# Mutations in a minibinder against IMP dehydrogenase

The target is IMP dehydrogenase from Acetobacteraceae.

Target sequence: MSSHVFHILAQKGSAVITVQANDPIVRVATTLAQHNIGGAPVLGPDGQLIGLVSEREIVRALSEHSTNISTLTAKDIMAKNISTATPDDSIYDIACRMTYSRNRHVPVLENGKLVGLVSIGDIVKLRAENAEQEARELQDYVTGSDHAAVQPPNETPSMQCEVKQS

Starting binder sequence: SNYEEFEIEGEDFSIYVFRNKKAGRVYLFAREGDIQYIFAFIKKKAPEIYKKAKEILSKYPEALEVFEKWLSQ

This is the structural model for those sequences.
Amino acid sequence: MSSHVFHILAQKGSAVITVQANDPIVRVATTLAQHNIGGAPVLGPDGQLIGLVSEREIVRALSEHSTNISTLTAKDIMAKNISTATPDDSIYDIACRMTYSRNRHVPVLENGKLVGLVSIGDIVKLRAENAEQEARELQDYVTGSDHAAVQPPNETPSMQCEVKQS
Amino acid sequence: SNYEEFEIEGEDFSIYVFRNKKAGRVYLFAREGDIQYIFAFIKKKAPEIYKKAKEILSKYPEALEVFEKWLSQ
Repeated sequence: MSSHVFHILAQKGSAVITVQANDPIVRVATTLAQHNIGGAPVLGPDGQLIGLVSEREIVRALSEHSTNISTLTAKDIMAKNISTATPDDSIYDIACRMTYSRNRHVPVLENGKLVGLVSIGDIVKLRAENAEQEARELQDYVTGSDHAAVQPPNETPSMQCEVKQS
Repeated sequence: SNYEEFEIEGEDFSIYVFRNKKAGRVYLFAREGDIQYIFAFIKKKAPEIYKKAKEILSKYPEALEVFEKWLSQ
């Protein structure tokens, strides 16, 4: 069956590195570089998720505020209105939302708490691993194992997305 | 309620263990200084992540006890 966001969190190991709303942009950039990450959630004073800052936001800030960059903080440049996921969301749906919004990171919330961060790379890696496993299972099914009612793979080959609004 | 929580805080750290009983998921939120870790578990999957979580929790015996208890359930 299709994988859920939680499978990514449980397998990749989630050292979710965050930044604070008032962190200067230089500190934000240093954090991203030190941890070799492309983006980080921004937390407010109460530890709540208030936005997302990535290399994209930093580059944009440099383009727009090059002489004043030293006065700006994470909250000044962060993406606001960000799409979030739950651990029970399918990775299919999250991949669709990333494609449509062109966002490369999706924060994961459970009961109002930030519990992880999923990137496009995480989804691609998981899908590649699942496809390899399904190919092995198909090979076992085709090569003559009748021991179980092993269901043949029926995965659609498309990464194309349908966003359904409710 | 479906959720259980345990928290300890100090001047330079915060440890928070969060459980979704129905889903069987346990999360560890560990902040030491500027770095916040979030670990996610169903049981003891991902042995390397479990080892790292225990290394952090060894400094906080009450949180370790809760964490192990909830993972075993």

All structures and effects on binding described here are computed predictions, not measurements.

## Tyr16→Phe + Arg31→Trp

With the starting binder as the template, Tyr16→Phe + Arg31→Trp gives a predicted loss. The mutations remove a hydroxyl from strand 2 and a positive charge from strand 3. Neither design docks reliably, so contacts cannot explain the difference.

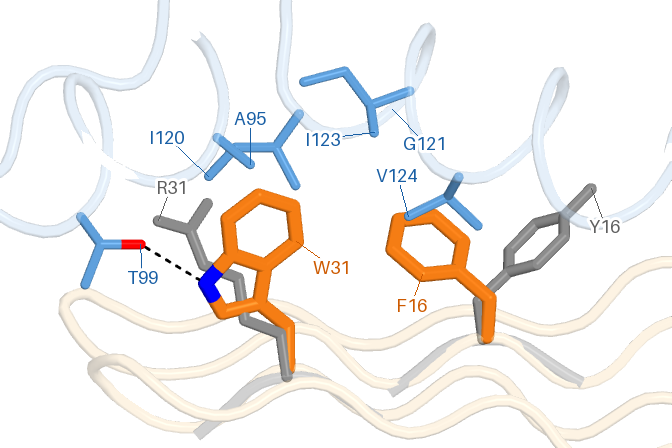
Tyr16→Phe + Arg31→Trp near target Thr99, Ile120 and Val124, with the old binder superimposed on the new pose (old side chains gray, new orange, target residues blue). Here and below, any dashes link polar atoms that lie close in one sampled model; a bond that most other predictions lack is treated as absent in the text.

## Asn20→Arg + Asp34→Tyr

The Asn20→Arg + Asp34→Tyr design is also a poorer predicted binder. Strand 2 gains a positive charge and a loop trades an acid for an aromatic ring, but the binder's placement remains uncertain.

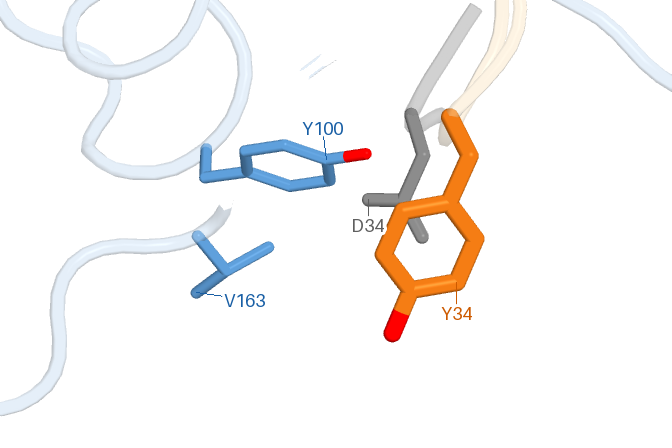
Asp34→Tyr near target Tyr100 and Val163, with the binders superimposed.

## Phe29→Trp

Phe29→Trp leaves predicted binding essentially unchanged. Enlarging this aromatic side chain on strand 3 does not settle the binder on a site, and the mutation is not kept.

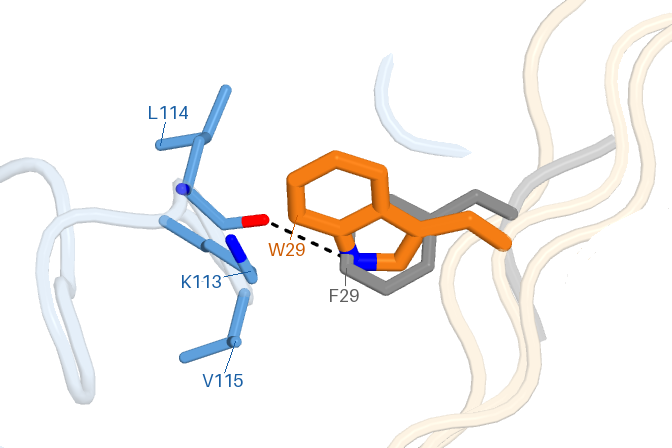
Phe29→Trp beside target Lys113, Leu114 and Val115.

## Tyr27→Lys + Ile42→Trp

A predicted loss follows from Tyr27→Lys + Ile42→Trp. A flexible cation replaces a ring on strand 3, while a bulky indole enters a loop. Without a dependable complex, the structural cause is unknown.

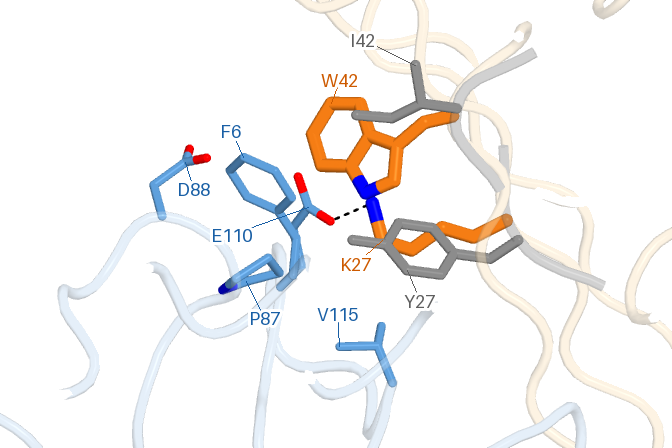
Tyr27→Lys + Ile42→Trp with target Phe6, Glu110 and Val115.

## Phe29→Ile

Phe29→Ile yields a predicted gain, and this design becomes the template. The previously unsettled binder now adopts a defined position, with Ile29 against Lys113 on a target strand. Since neither phenylalanine nor tryptophan achieves this, a smaller, branched side chain may fit better beside the lysine's hydrocarbon stem.

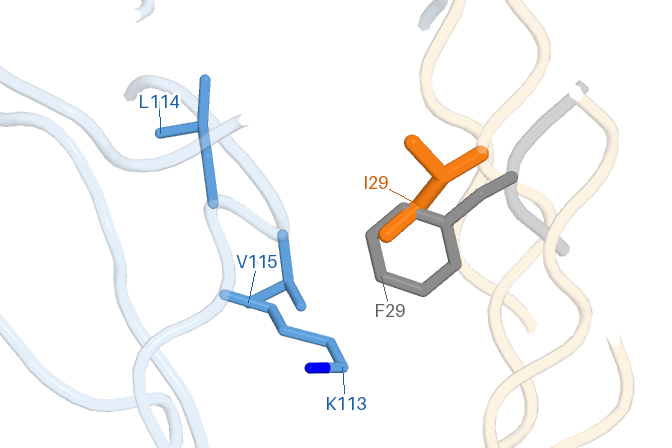
Phe29→Ile beside target Lys113, Leu114 and Val115.

## Ile35→Gln + Ile49→Met

Ile35→Gln + Ile49→Met is predicted to be neutral and is not retained. On strand 4, either residue at position 35 only grazes target Ile17 and His35. In helix 1, the longer methionine meets target Ala10 instead of Gly13. Binder Arg25 and Phe39 pick up packing with target Phe6 and Ser14, respectively, without net benefit.

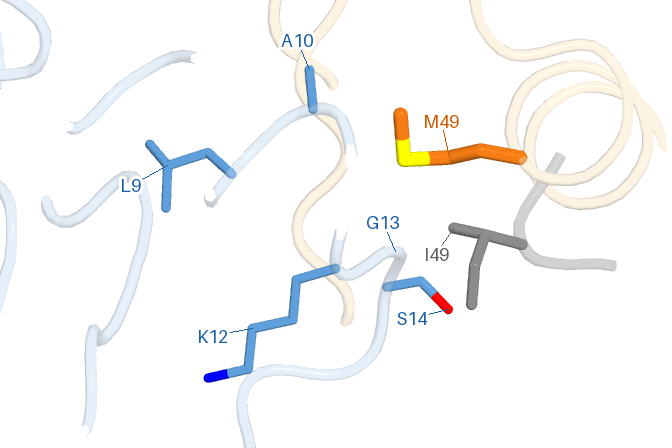
Ile49→Met near target Leu9, Ala10 and Gly13.

## Tyr37→Glu + Phe39→Trp

Tyr37→Glu + Phe39→Trp causes a large predicted loss. In the template, both strand 4 rings rest against target Ala15, and Tyr37 also reaches target Ile17; the mutant has no reliable placement. A charge beside these nonpolar residues, excess bulk at position 39, or both could be responsible.

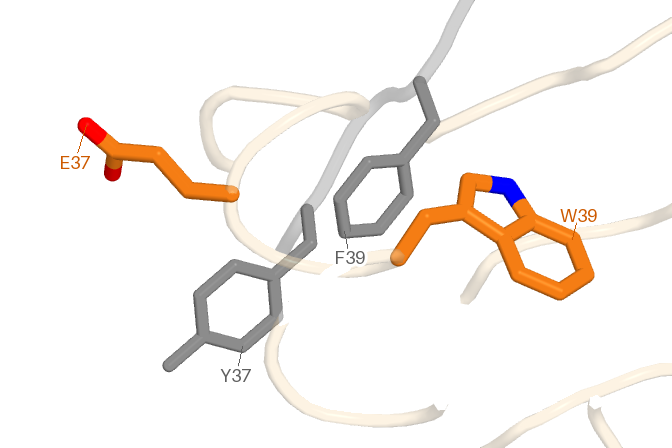
Tyr37→Glu + Phe39→Trp on superimposed binders, with no target residue close enough to draw.

## Ile38→Val

Predicted binding holds steady with Ile38→Val, and the template stays. The shorter strand 4 residue keeps its packing against target Val16 and Val115, but loses target Leu114 and a backbone hydrogen bond to Val16. Binder Asn20 also parts from target Glu110. New hydrogen bonds from binder Tyr3 and Glu5 to target Glu110 and Asn111, respectively, may compensate.

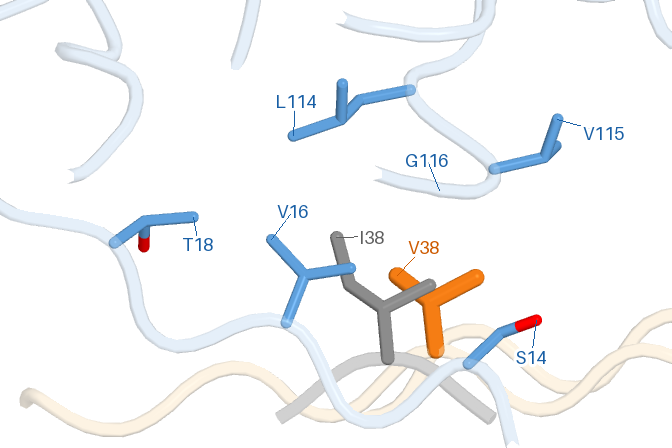
Ile38→Val among target Val16, Leu114 and Val115.

## Ile38→Val + Phe39→Asp

The Ile38→Val + Phe39→Asp design is a far poorer predicted binder. It no longer docks convincingly, and because valine alone is tolerated, the evidence points to Phe39→Asp. Aspartate probably cannot replace the ring's packing on target Ala15, and its low strand propensity may also disturb strand 4.

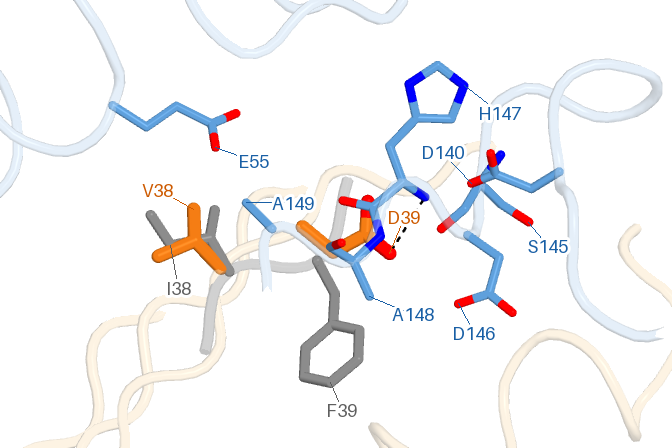
Ile38→Val + Phe39→Asp near target Glu55, Asp140 and His147, with the binders superimposed.

## Ile42→Lys

Ile42→Lys brings a large predicted gain and joins Phe29→Ile in the template. The loop isoleucine contacts Phe6 and Ala10 on a target helix, whereas lysine keeps only Phe6. Binder Arg25 and Tyr27 now also lie against that ring, and binder Phe39 meets target Gly13, although binder Phe18 leaves target Asn111. Lysine can pack through its methylenes while its charge stays solvated, which may let the binder settle more favorably around target Phe6.

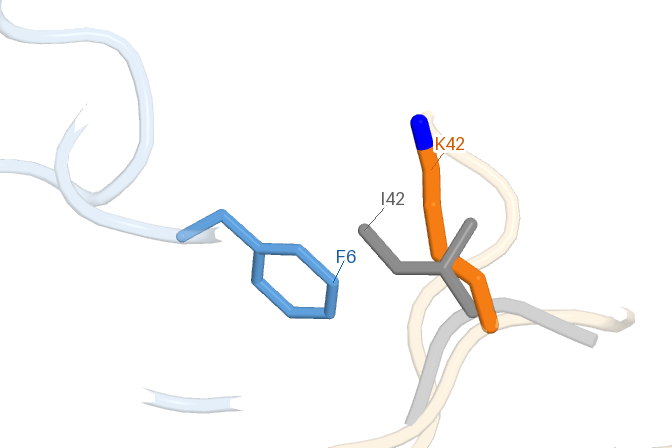
Ile42→Lys beside target Phe6, with the binders superimposed.

## Phe18→Asp

With Phe18→Asp, the predicted loss is large. The template's ring projects from strand 2 onto target Glu110, Lys113 and Val115, whereas the mutant cannot be placed with confidence. Aspartate probably fails both by removing a broad packing surface and by bringing negative charge near target Glu110.

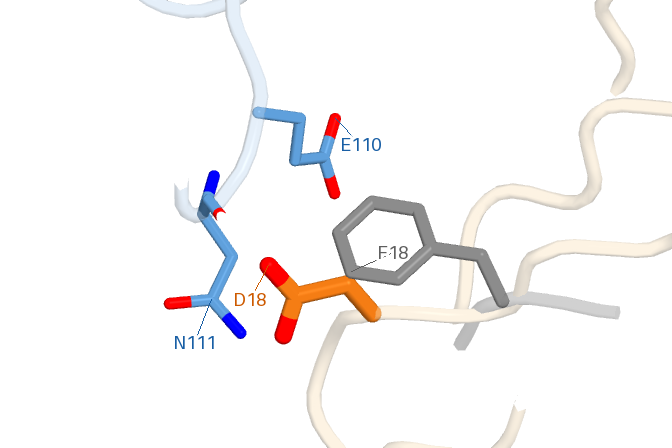
Phe18→Asp near target Glu110 and Asn111, with the binders superimposed.

## Glu5→Arg

Glu5→Arg makes a much poorer predicted binder. Glu5, on strand 1, forms a salt bridge with target Lys113, and after the charge reversal no dependable complex remains. The likely cause is that an attraction has become a repulsion.

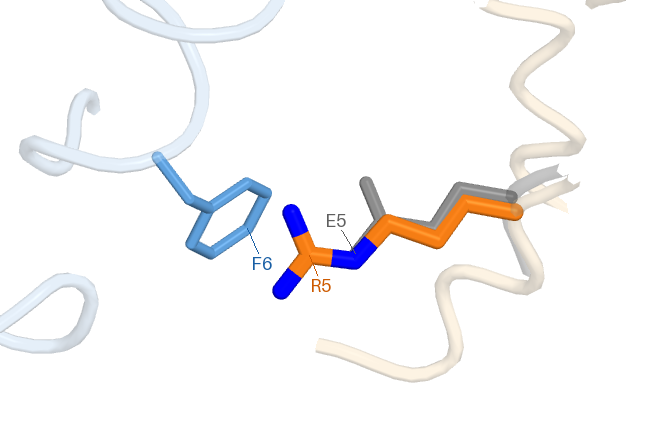
Glu5→Arg near target Phe6, with the binders superimposed.

## Tyr37→Trp

Tyr37→Trp makes no appreciable difference to predicted binding and is not carried forward. Either ring covers target Ala15, suggesting that tyrosine already offers enough surface for this small side chain. Elsewhere, binder Tyr16 gains contact with target Asp46, while binder Arg25 loses target Pro87.

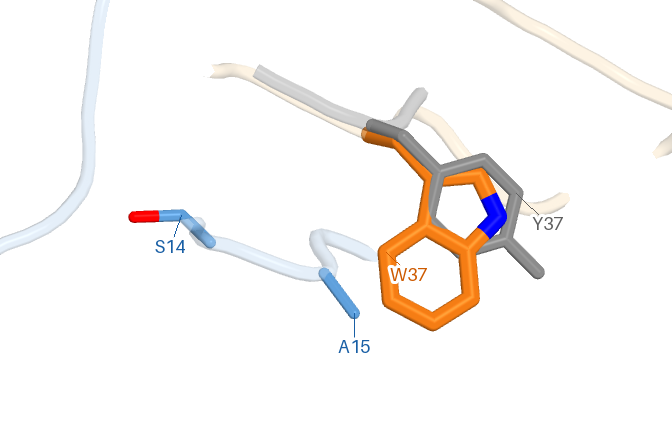
Tyr37→Trp beside target Ser14 and Ala15.

## Ile38→Asn + Ala46→Asn

The Ile38→Asn + Ala46→Asn design is a better predicted binder and becomes the template. Position 38, whose backbone by now pairs with target Ser14, adds a further hydrogen bond to that serine, and its packing shifts from target Leu114 and Val115 to Val115 and Gly116. In the loop, Ala46 only brushes target Ala10, whereas Asn46 hydrogen-bonds to the backbone of target Gln11.

Binder Tyr3 and Gln36 also gain hydrogen bonds, to target Glu110 and the Leu114 backbone respectively, while some packing on target Pro87 and Ala15 disappears. The amides plausibly help by satisfying polar groups on the target, but neither mutation can be credited alone.

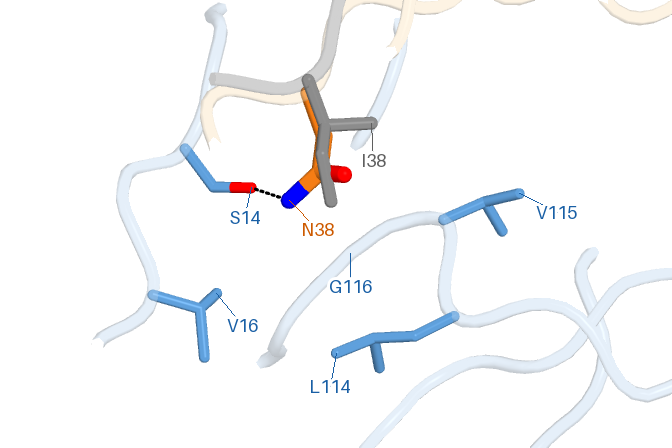
Ile38→Asn among target Ser14, Val115 and Gly116.

## Tyr37→Thr + Phe41→His

Tyr37→Thr + Phe41→His results in a predicted loss. Threonine only skims target Ser14 and Ala15, giving up the ring's packing, while position 41 stays marginal to target Phe6. Binder Asn20 and Arg25 lose contacts with target Glu110, and binder Asn46 loses its hydrogen bond, although binder Asp34 gains one to target Thr18. Reduced packing at position 37 is a plausible cause, but the histidine may contribute.

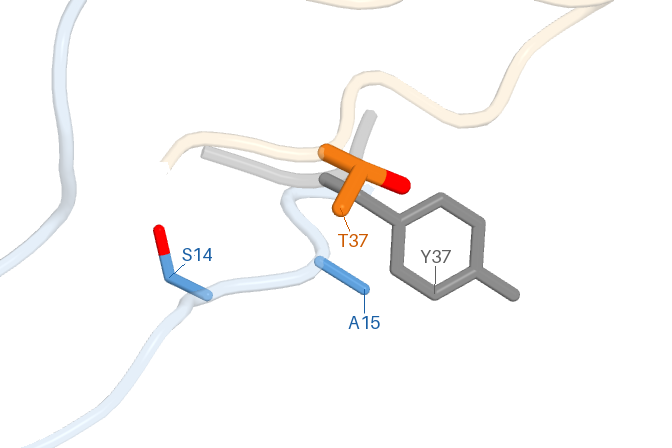
Tyr37→Thr beside target Ser14 and Ala15.

## Gln36→Gly + Ala40→Ile

A large predicted loss accompanies Gln36→Gly + Ala40→Ile. In the template, Gln36 pairs with the backbone of target Val16 and bonds to that of Leu114, while Ala40 nestles against target Phe6 and Leu9. The mutant lacks a well-defined binding mode. Glycine may loosen strand 4 and isoleucine may crowd the target helix, but these effects cannot be separated.

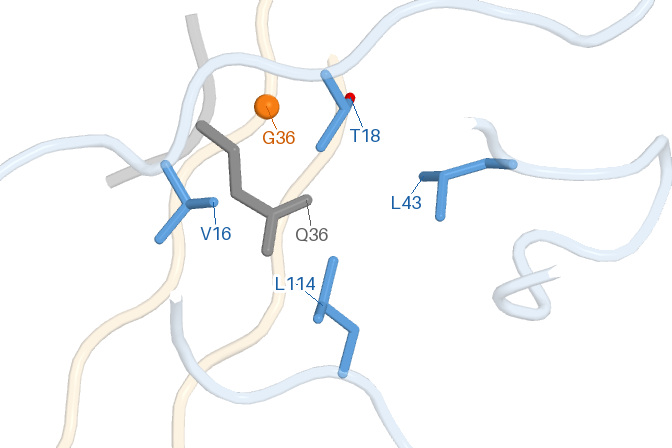
Gln36→Gly near target Val16, Thr18 and Leu114.

## Tyr3→Asn + Arg25→Tyr

Tyr3→Asn + Arg25→Tyr produces a poorer predicted binder. Asn3 still touches target Asn111 but lacks the tyrosine's hydrogen bond and packing with target Glu110. Tyr25 lies against target Phe6 and Pro87, yet offers only a hydrogen bond to target Asp88 where arginine forms salt bridges to Asp88 and Glu110. Both mutations reduce engagement of this acidic patch, which may explain the loss.

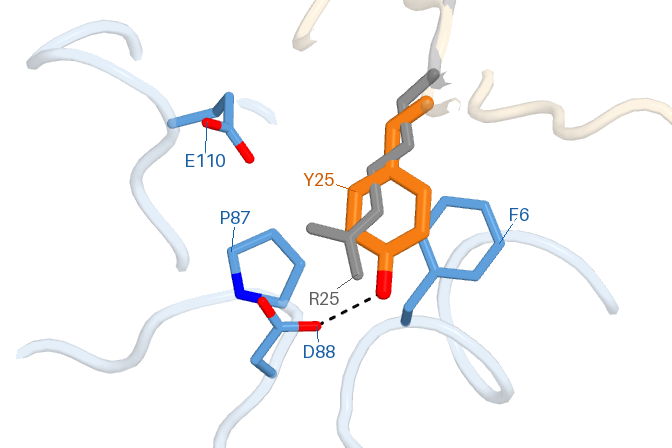
Arg25→Tyr among target Phe6, Pro87, Asp88 and Glu110.

## Phe29→Ile + Ile38→Asn + Ile42→Lys + Ala46→Asn

The highest-ranked design carries these four mutations and is a far better predicted binder than the starting sequence, with a confidently modelled interface.

Final sequence: SNYEEFEIEGEDFSIYVFRNKKAGRVYLIAREGDIQYNFAFKKKKNPEIYKKAKEILSKYPEALEVFEKWLSQ

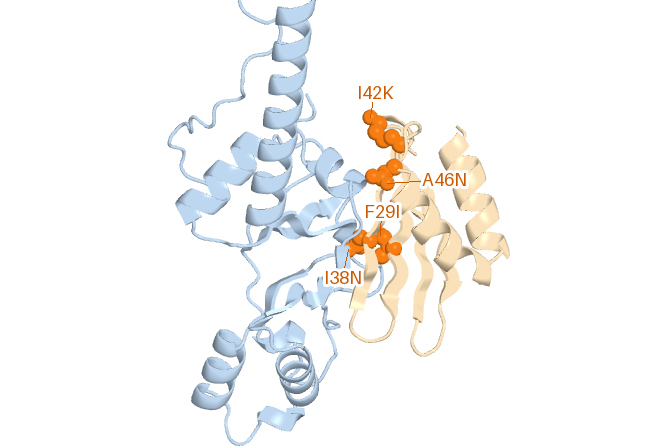
The final complex, with the target pale blue, the binder pale orange and the mutated side chains as orange spheres.

The predictions favor a binder whose strand 4 and preceding loop pair with the target backbone, joining binder positions 34, 36 and 38 to target Thr18, Val16 and Ser14. Along this strand they prefer aromatic residues at 37 and 39, and Gln36 together with a small Ala40. Asparagines at 38 and 46 are favored as a pair for hydrogen bonding.

Around target Lys113, the preferred binder residues are a compact aliphatic at 29, an aromatic at 18 and an acid at 5. Target Phe6 is best accommodated with binder Lys42, Arg25 and Tyr27 against it, while the acidic Asp88 and Glu110 suit a cation at binder position 25 and hydrogen-bond donors such as Tyr3.

The predictions argue against reversing the charge at binder position 5, placing a bulky ring at 29, or replacing the rings at 18 and 39 with acids. Small or acidic residues at 37, glycine at 36 and extra bulk at 40 also appear unfavorable, though that evidence comes only from paired mutations.